# Side-chain replacements in a minibinder against a bacterial deaminase

The target is bacterial 2-iminobutanoate/2-iminopropanoate deaminase.

Target sequence: MKKVLIEQEPIGHYTPGMISNGNLYISGQTSVDPATGKPAIGGIHAETFMALQKMEVVLQASGLTKEAVVMCRVYITSADLWADVNEAYAQFFGSHKPARAIIPIKELSHGCLIELEAIAELKG

Starting binder sequence: MDSSLLRKLEELKNSKVRIDEENNTVSFRSEDGELVLRFEKDSAKIYTYKDKRYVFARVDNYLIMLIVDKDGRLIEIAAALMVRRR

A model of the two together, with the target as the first chain:
Amino acid sequence: MKKVLIEQEPIGHYTPGMISNGNLYISGQTSVDPATGKPAIGGIHAETFMALQKMEVVLQASGLTKEAVVMCRVYITSADLWADVNEAYAQFFGSHKPARAIIPIKELSHGCLIELEAIAELKG
Amino acid sequence: MDSSLLRKLEELKNSKVRIDEENNTVSFRSEDGELVLRFEKDSAKIYTYKDKRYVFARVDNYLIMLIVDKDGRLIEIAAALMVRRR
């Protein structure tokens, strides 16, 4: 078991990434700016792109690229956001299509519209 | 939102944005001159939706996002994460 750390330490009781048994588990990412405590301005596309870019930071800290992602779970605050999230998500991943779930929920912290978590495979 | 980089960029709204991926620079041109920032090699990503571009890059220890309109002008900026780790 190996912790994956980034410069910004989490405020809560979690590690940004965890490597165990050949997999990287990436903790939930939102668009929140730690300096302001607020989500990225620009609506669902801005929030989705920022959350995915933060996920990529954890991947890179582990020596991986987005092509190593095998599962991505996406939490949105309204089912109406599905199409916009899917479009932004597809731009990010391109031809790579991880296993995925997009799940509507009631609300996220800090007024975020989206949070996502992922599992990636080392040297896969 | 309060870093010196973000404060500088906020003053540059409506400036003309140019991204040079070969030289890893982003520039902001206005009537008063030009600001040029270097970003980490291969860190620039550009996404589009309708008439806007969402430009991400790592500058110093920040991951920044720029929203640029169809005329190439800076609409919004954000920084979200200190990412310096070696």

Every structure and every effect on binding described here is predicted by computation, not measured.

## Mutant 1

The binder's replacements are Thr48 to Lys and Tyr49 to His. The Thr48 backbone hydrogen-bonds to target Gln91, while Tyr49 rests against target His45 and hydrogen-bonds to Asp84.

Predicted affinity increases, and this mutant becomes the parent sequence, the base for further replacements. Lys48 keeps the backbone bond. His49 stays against target His45 and now hydrogen-bonds to it instead of Asp84. That pairing may outweigh a lost salt bridge between binder Arg84 and target Glu7.

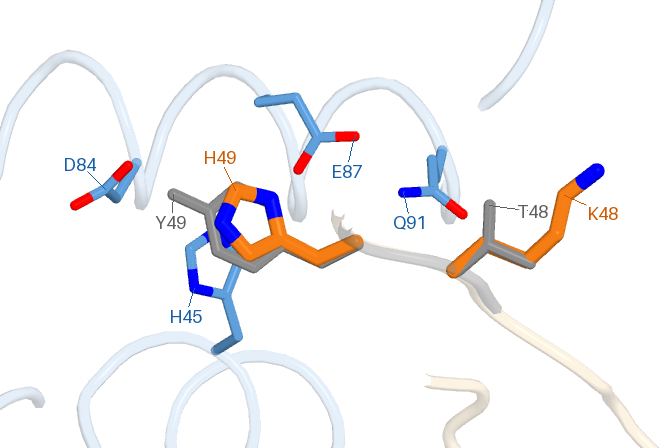
Tyr49 to His and Thr48 to Lys, old side chains gray and new ones orange, with target His45, Asp84, Glu87 and Gln91 in blue. Dashes in these pictures mark polar contacts in a single prediction; the text goes by what most predictions agree on, which may be fewer bonds.

## Mutant 2

His49 to Asn alters that partner of target His45, and Ala79 to Lys lengthens a residue that grazes target Asp33 and Met50.

Predicted affinity is about the same, so the parent sequence stays. Asn49 preserves both interactions with His45, suggesting that another compact polar group can serve. Lys79 forms a salt bridge with Asp33, without evident net benefit.

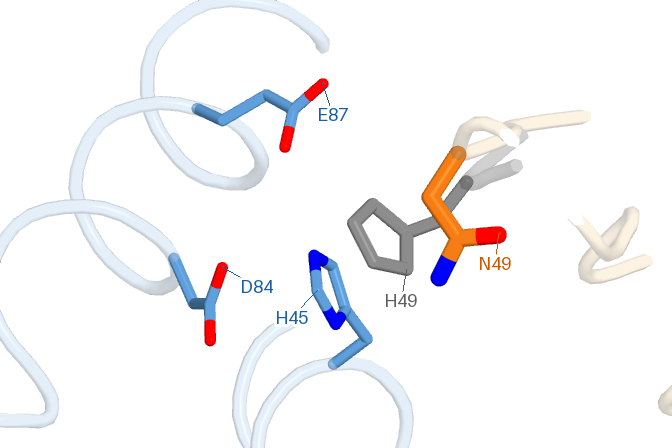
His49 to Asn, beside target His45, Asp84 and Glu87.

## Mutant 3

This mutant combines Tyr54 to Lys with Arg58 to Gln. Tyr54 lies against target His45, Ala46 and Phe49, and Arg58 hydrogen-bonds to target Gln60.

It is a far poorer predicted binder and is dropped. No reliable binding arrangement emerges. A flexible, charged lysine probably substitutes badly for a ring on this largely nonpolar helical patch, though Gln58 may contribute.

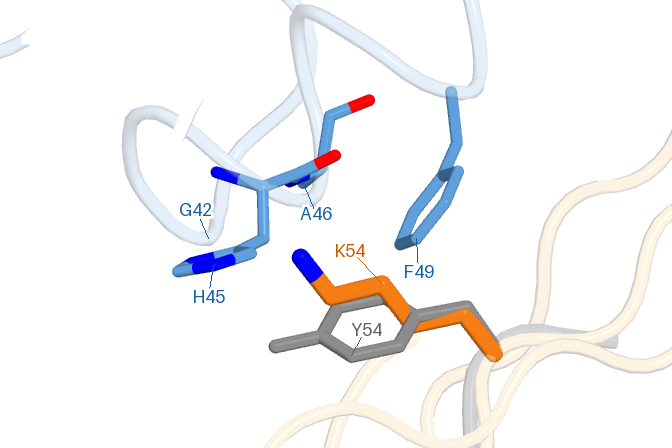
Tyr54 to Lys, overlaid on the parent's pose, with target His45, Ala46 and Phe49.

## Mutant 4

Met65 to Trp enlarges a residue touching target Ala46, while Ala79 to Gly removes a methyl group near target Asp33 and Met50.

Predicted affinity decreases sharply, and the parent sequence stands. The model cannot place this binder with confidence. Tryptophan may crowd the target helix, and glycine may loosen the binder's strand.

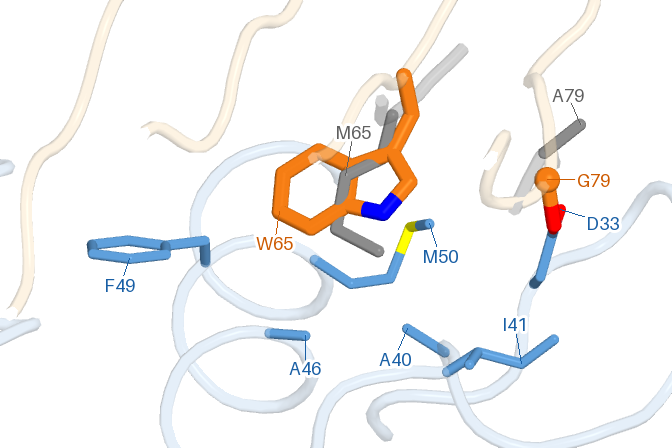
Met65 to Trp and Ala79 to Gly, with target Asp33, Ala46 and Met50.

## Mutant 5

Next come Lys45 to Val and Ala80 to His. Lys45 only brushes target Gln53 and Glu56, whereas Ala80 sits against target Lys54.

By the model, this mutant is much less likely to bind, and it is set aside. Its contacts are uncertain. Histidine may not fit where alanine did, although the lost charge at binder position 45 could also matter.

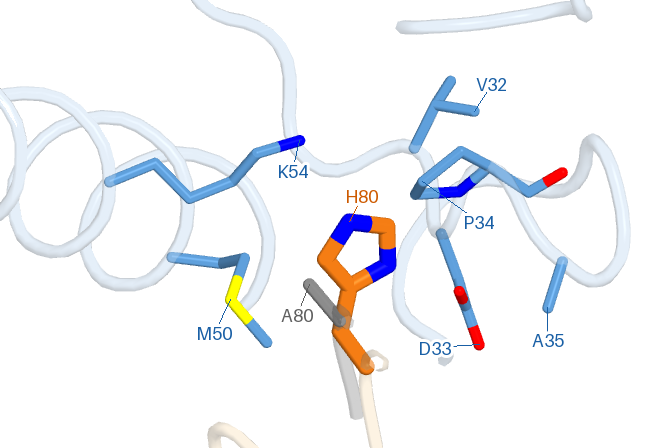
Ala80 to His, overlaid on the parent's pose, with target Asp33, Met50 and Lys54.

## Mutant 6

Tyr47 to Lys accompanies Ala79 to Gln. Tyr47 nestles among target Phe49, Gln53, Gln91 and Phe92, hydrogen-bonding to Gln53. Ala79 skims target Asp33 and Met50.

Predicted affinity falls steeply, so neither replacement is kept. There is no dependable complex to inspect, but losing tyrosine's broad ring and its hydroxyl is the likelier cause.

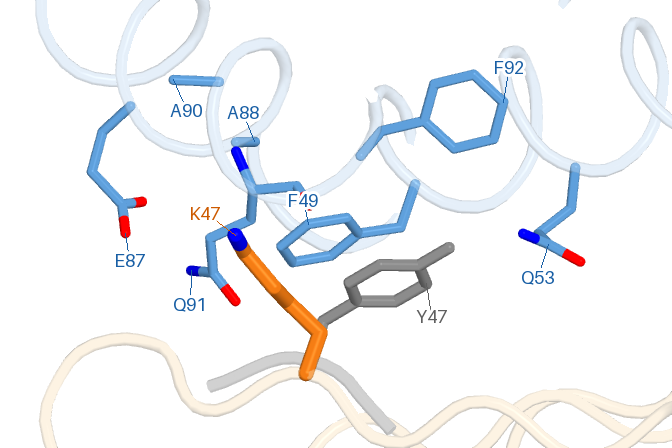
Tyr47 to Lys, overlaid on the parent's pose, with target Phe49, Gln53, Gln91 and Phe92.

## Mutant 7

His49 to Tyr restores the original residue beside target His45, and Asp60 to Glu changes a loop residue with no consistent target contact.

The result is a poorer predicted binder, and the parent sequence remains. Tyr49 touches His45 without hydrogen-bonding to it, and packing shifts elsewhere. Together with mutants 1 and 2, this suggests that the hydrogen bond is useful.

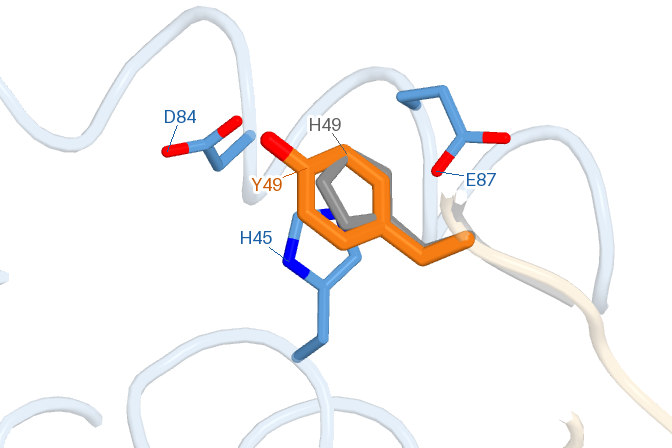
His49 to Tyr, beside target His45, Asp84 and Glu87.

## Mutant 8

Met65 to Ala shortens the side chain resting on target Ala46. Ile67 to Leu reshapes one that lightly meets target Ile41, Gly42 and Ala46.

Predicted affinity decreases, and the pair is discarded. Neither new residue reaches Ala46: Ala65 just grazes target Met50, and Leu67 grazes Ile41 and Gly42. The lost nonpolar packing probably leaves a gap.

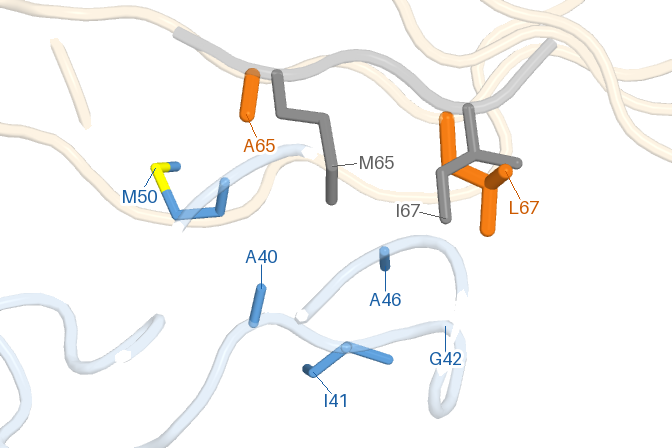
Met65 to Ala and Ile67 to Leu, with target Ile41, Gly42, Ala46 and Met50.

## Mutant 9

Tyr54 to Trp enlarges the ring facing target His45, Ala46 and Phe49, while Arg58 to Val replaces the hydrogen-bond partner of target Gln60.

The model finds binding far less likely, leaving the parent sequence in place. It offers no trustworthy complex. Tryptophan may be too bulky despite being aromatic, but its effect cannot be separated from valine's.

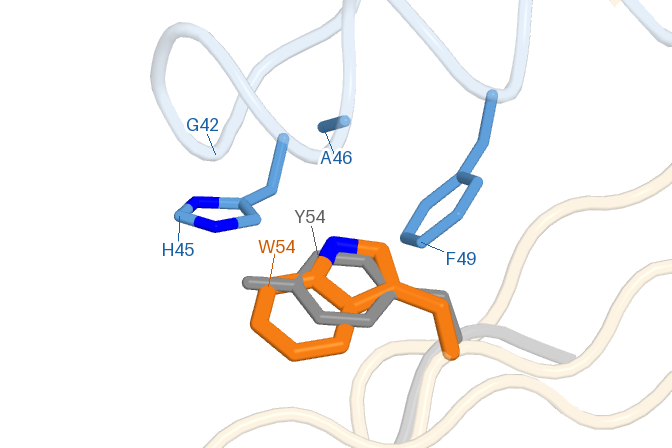
Tyr54 to Trp, with target Gly42, His45, Ala46 and Phe49.

## Mutant 10

Tyr47 to Val removes the ring contacting target Phe49, Gln53, Gln91 and Phe92. Val83 to Phe adds one to a loop that skirts target Ile6, Glu7 and Gln8.

This much poorer predicted binder is not carried forward. Its placement is unresolved. As in mutant 6, losing Tyr47 is the main suspect, since valine is hydrophobic but covers much less surface.

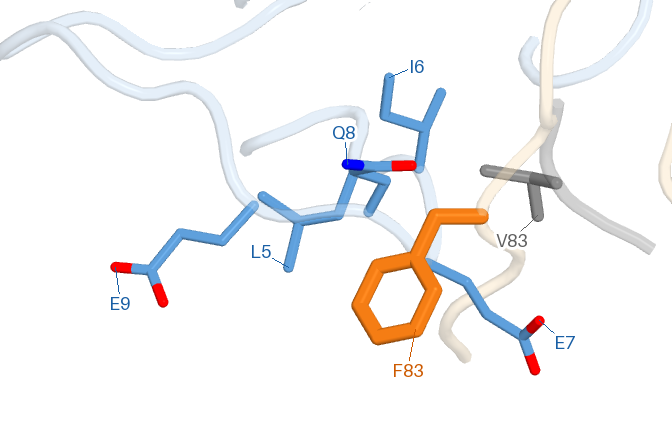
Val83 to Phe, overlaid on the parent's pose, with target Ile6, Glu7 and Gln8.

## Mutant 11

Here the replacements are Phe56 to Tyr and Leu81 to Met. Phe56 presses against target Phe49, Met50 and Gln53, while Leu81 hardly reaches target Gln8, Asp33 and Pro34.

Predicted affinity decreases greatly, and the parent sequence is retained. With no convincing complex, any explanation is tentative: burying a hydroxyl without a partner may be costly, or methionine may suit the strand less well.

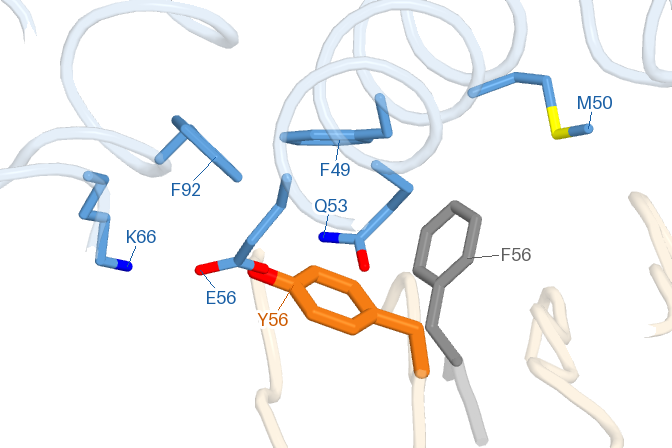
Phe56 to Tyr, with target Phe49, Met50 and Gln53.

## Mutant 12

Lys45 to Gln neutralizes a residue in slight contact with target Gln53 and Glu56. Tyr54 to Leu puts an aliphatic group opposite target His45, Ala46 and Phe49.

Binding becomes much less likely, by the model, and both replacements are dropped. No clear docking geometry results. Hydrophobicity alone may be insufficient at binder position 54, though Gln45 could share responsibility.

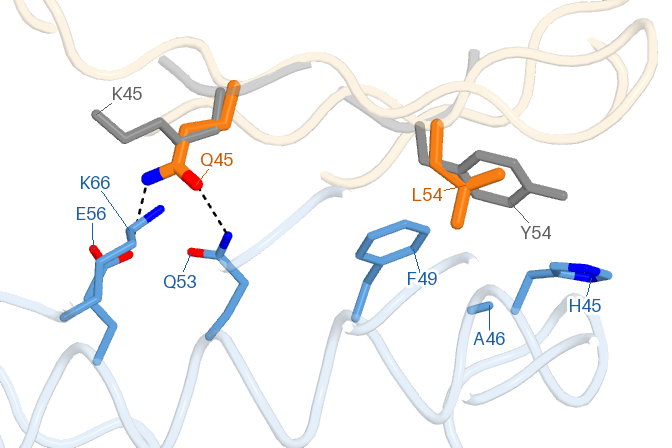
Tyr54 to Leu and Lys45 to Gln, with target His45, Phe49, Gln53 and Glu56.

## Mutant 13

Tyr54 to Phe strips the hydroxyl from the ring on target His45, Ala46 and Phe49. Arg86 to Leu changes the binder's terminal residue, which has no lasting target contact.

Predicted affinity holds roughly level, and the parent sequence stays. Phe54 retains all three contacts, while Leu86 remains unengaged. The six-membered ring therefore seems to matter more than its hydroxyl.

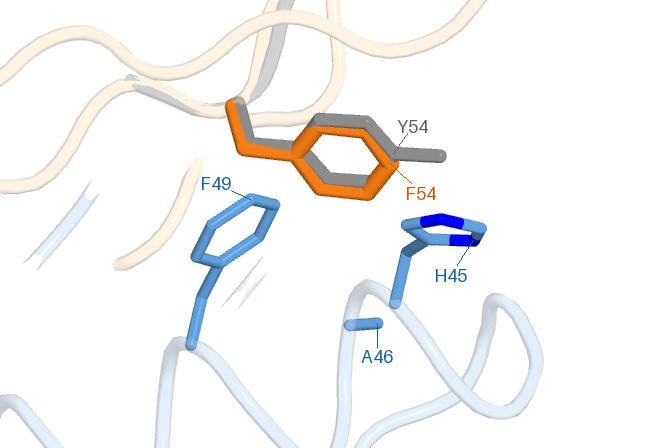
Tyr54 to Phe, with target His45, Ala46 and Phe49.

## Mutant 14

Ile67 to His and Val83 to Trp alter two marginal contacts, the first with target Ile41, Gly42 and Ala46, the second with target Ile6, Glu7 and Gln8.

The mutant is a comparable predicted binder and is not adopted. Trp83 leans on target Val57 and binder Arg84 engages target Glu7, but His67 finds no stable partner and binder Arg58 loses its bond to target Gln60. Gains and losses may cancel.

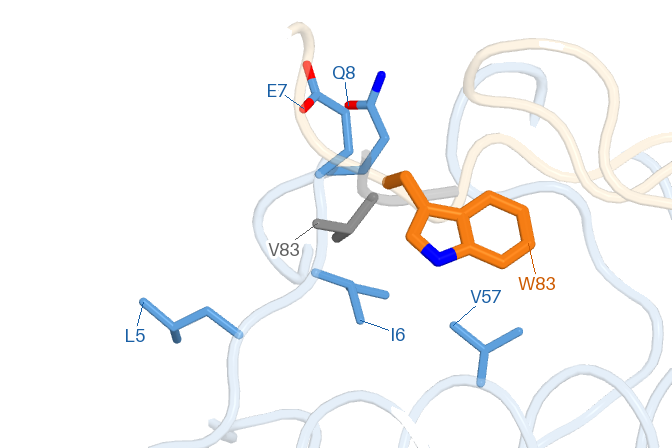
Val83 to Trp, with target Ile6, Glu7, Gln8 and Val57.

## Mutant 15

Ser3 to Tyr enlarges a loop residue with no regular target contact. Ala79 to Val adds branching to a strand residue that grazes target Asp33 and Met50.

Predicted affinity increases, making this the new parent sequence. Tyr3 reaches target Ala35, while Val79 fits against target Pro34 and makes a backbone hydrogen bond to Asp33. Packing also shifts elsewhere. Both replacements may help grip this target loop, and valine's preference for strands could steady the backbone.

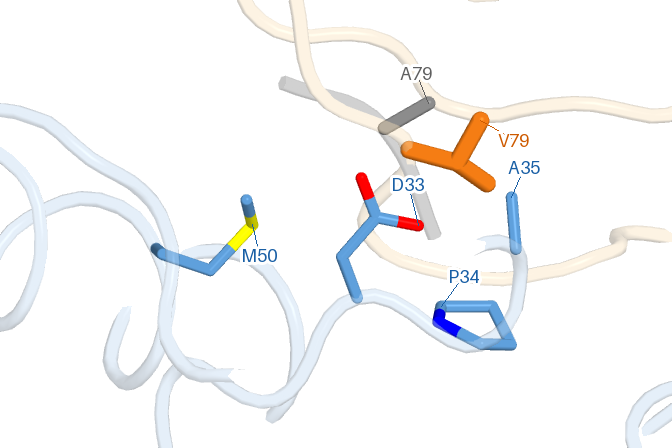
Ala79 to Val, with target Asp33, Pro34, Ala35 and Met50.

## Mutant 16

Ser30 to Gly is paired with Met82 to Val. Ser30 has no persistent target contact, whereas Met82 lies along target Glu7 and Gln8, with backbone hydrogen bonds to Gln8.

Predicted affinity is essentially unchanged, so the parent sequence stands. Val82 loses the packing but keeps one backbone bond to Gln8. A new backbone bond from binder Ala80 to target Lys54 may compensate.

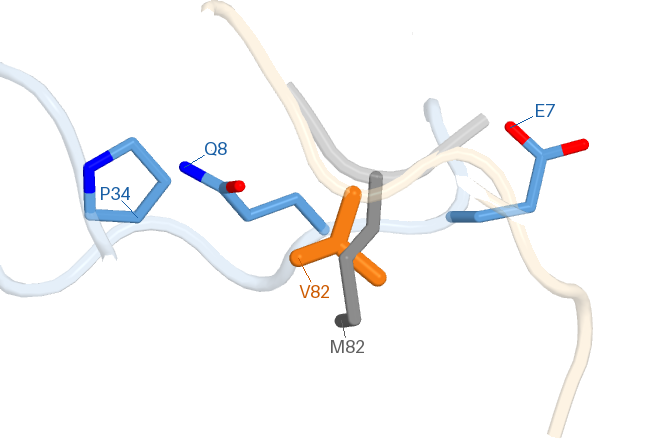
Met82 to Val, with target Glu7, Gln8 and Pro34.

## Mutant 17

This mutant carries Lys45 to Arg, Met82 to Val and Arg86 to Asp. Lys45 scarcely meets target Gln53 and Glu56, Met82 engages target Glu7 and Gln8, and Arg86 has no settled partner.

It is a better predicted binder and becomes the parent sequence. Arg45 lies against Gln53 and forms a salt bridge with Glu56, while Val82 makes only glancing contacts and Asp86 none that persist. Arginine's longer reach is a plausible explanation, especially as Val82 also appeared in the neutral mutant 16, but no mutant isolates it.

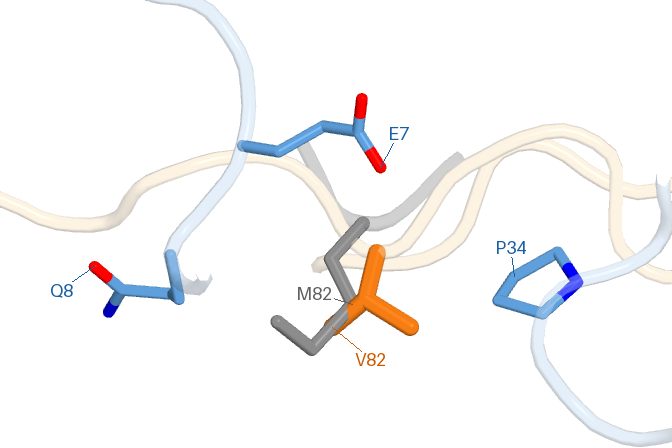
Met82 to Val, beside target Glu7, Gln8 and Pro34.

## Mutant 18

Leu9 to Ile changes a helix residue without sustained target contact. Val79 to Ser puts a small polar group where valine meets target Asp33 and Pro34.

By the model, the mutant is less likely to bind, and it is discarded. Ser79 merely brushes target Asp33 and Met50, losing the backbone bond and the Pro34 packing. This supports a role for valine, although Ile9 could act indirectly.

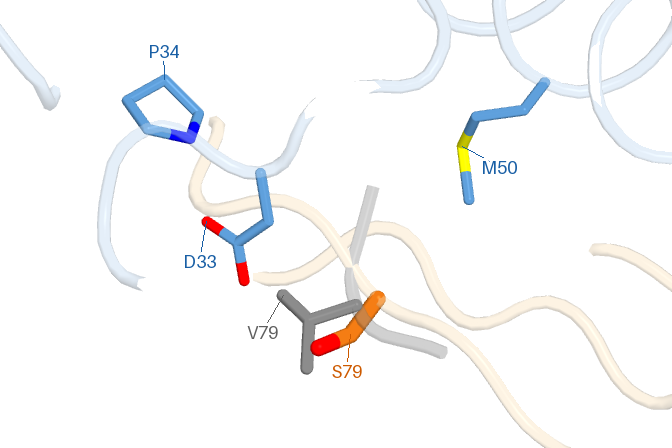
Val79 to Ser, with target Asp33, Pro34 and Met50.

## Mutant 19

Tyr54 to Gly deletes the side chain covering target His45, Ala46 and Phe49. Val79 to Ile extends the residue beside target Asp33 and Pro34.

Predicted affinity decreases sharply, and the parent sequence is kept. The model settles on no credible complex. The missing ring is the likelier cause, so this says little about isoleucine.

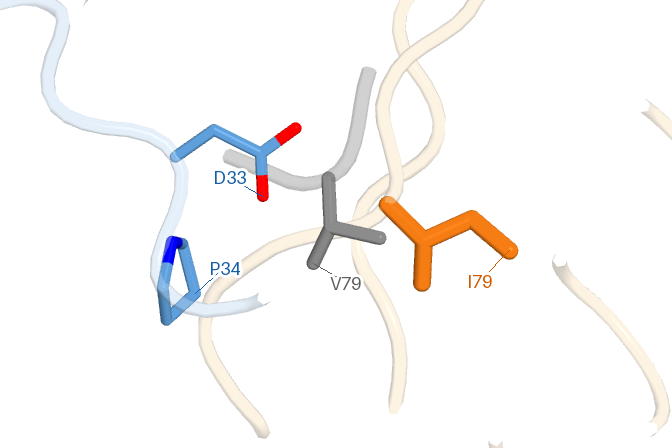
Val79 to Ile, overlaid on the parent's pose, with target Asp33 and Pro34.

## What the target wants from a binder

The best design overall is mutant 17, a far better predicted binder than the start, with a confidently modelled interface. It carries Ser3 to Tyr, Lys45 to Arg, Thr48 to Lys, Tyr49 to His, Ala79 to Val, Met82 to Val and Arg86 to Asp.

Final binder sequence: MDYSLLRKLEELKNSKVRIDEENNTVSFRSEDGELVLRFEKDSARIYKHKDKRYVFARVDNYLIMLIVDKDGRLIEIAVALVVRRD

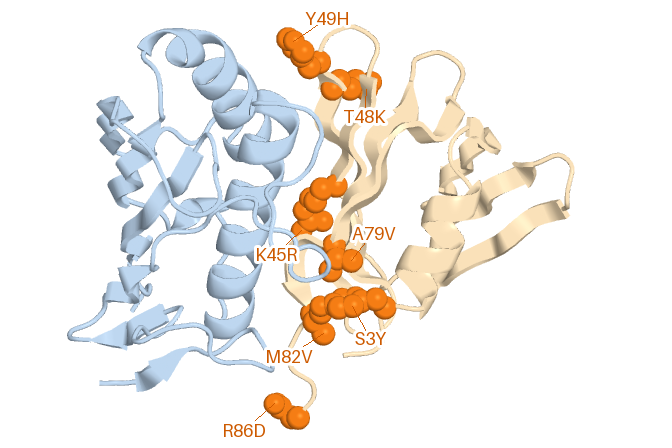
The whole final complex, target pale blue and binder pale orange, with side chains that differ from the start as orange spheres.

The predictions favor an aromatic core around target Phe49, made of binder Tyr47, Phe56 and either Tyr or Phe at 54. Beside it, they favor a medium-sized nonpolar residue such as Met65 over target Ala46 and Met50.

Around this core, they favor a compact hydrogen-bonding residue at binder position 49, His or Asn, facing target His45, and arginine at binder position 45 reaching target Glu56. Binder Val79 and Tyr3 cover the target loop from Asp33 to Ala35, while binder Ala80 meets target Lys54, and binder Leu81 and Arg84 hold target Ile6 and Glu7.

Because replacements came in groups, the cautions are inferences. In the binder, the predictions argue against removing the rings at 47 or 54, placing tryptophan at 54 or 65, adding a hydroxyl at 56, enlarging Ala80, and shrinking Met65 or Val79.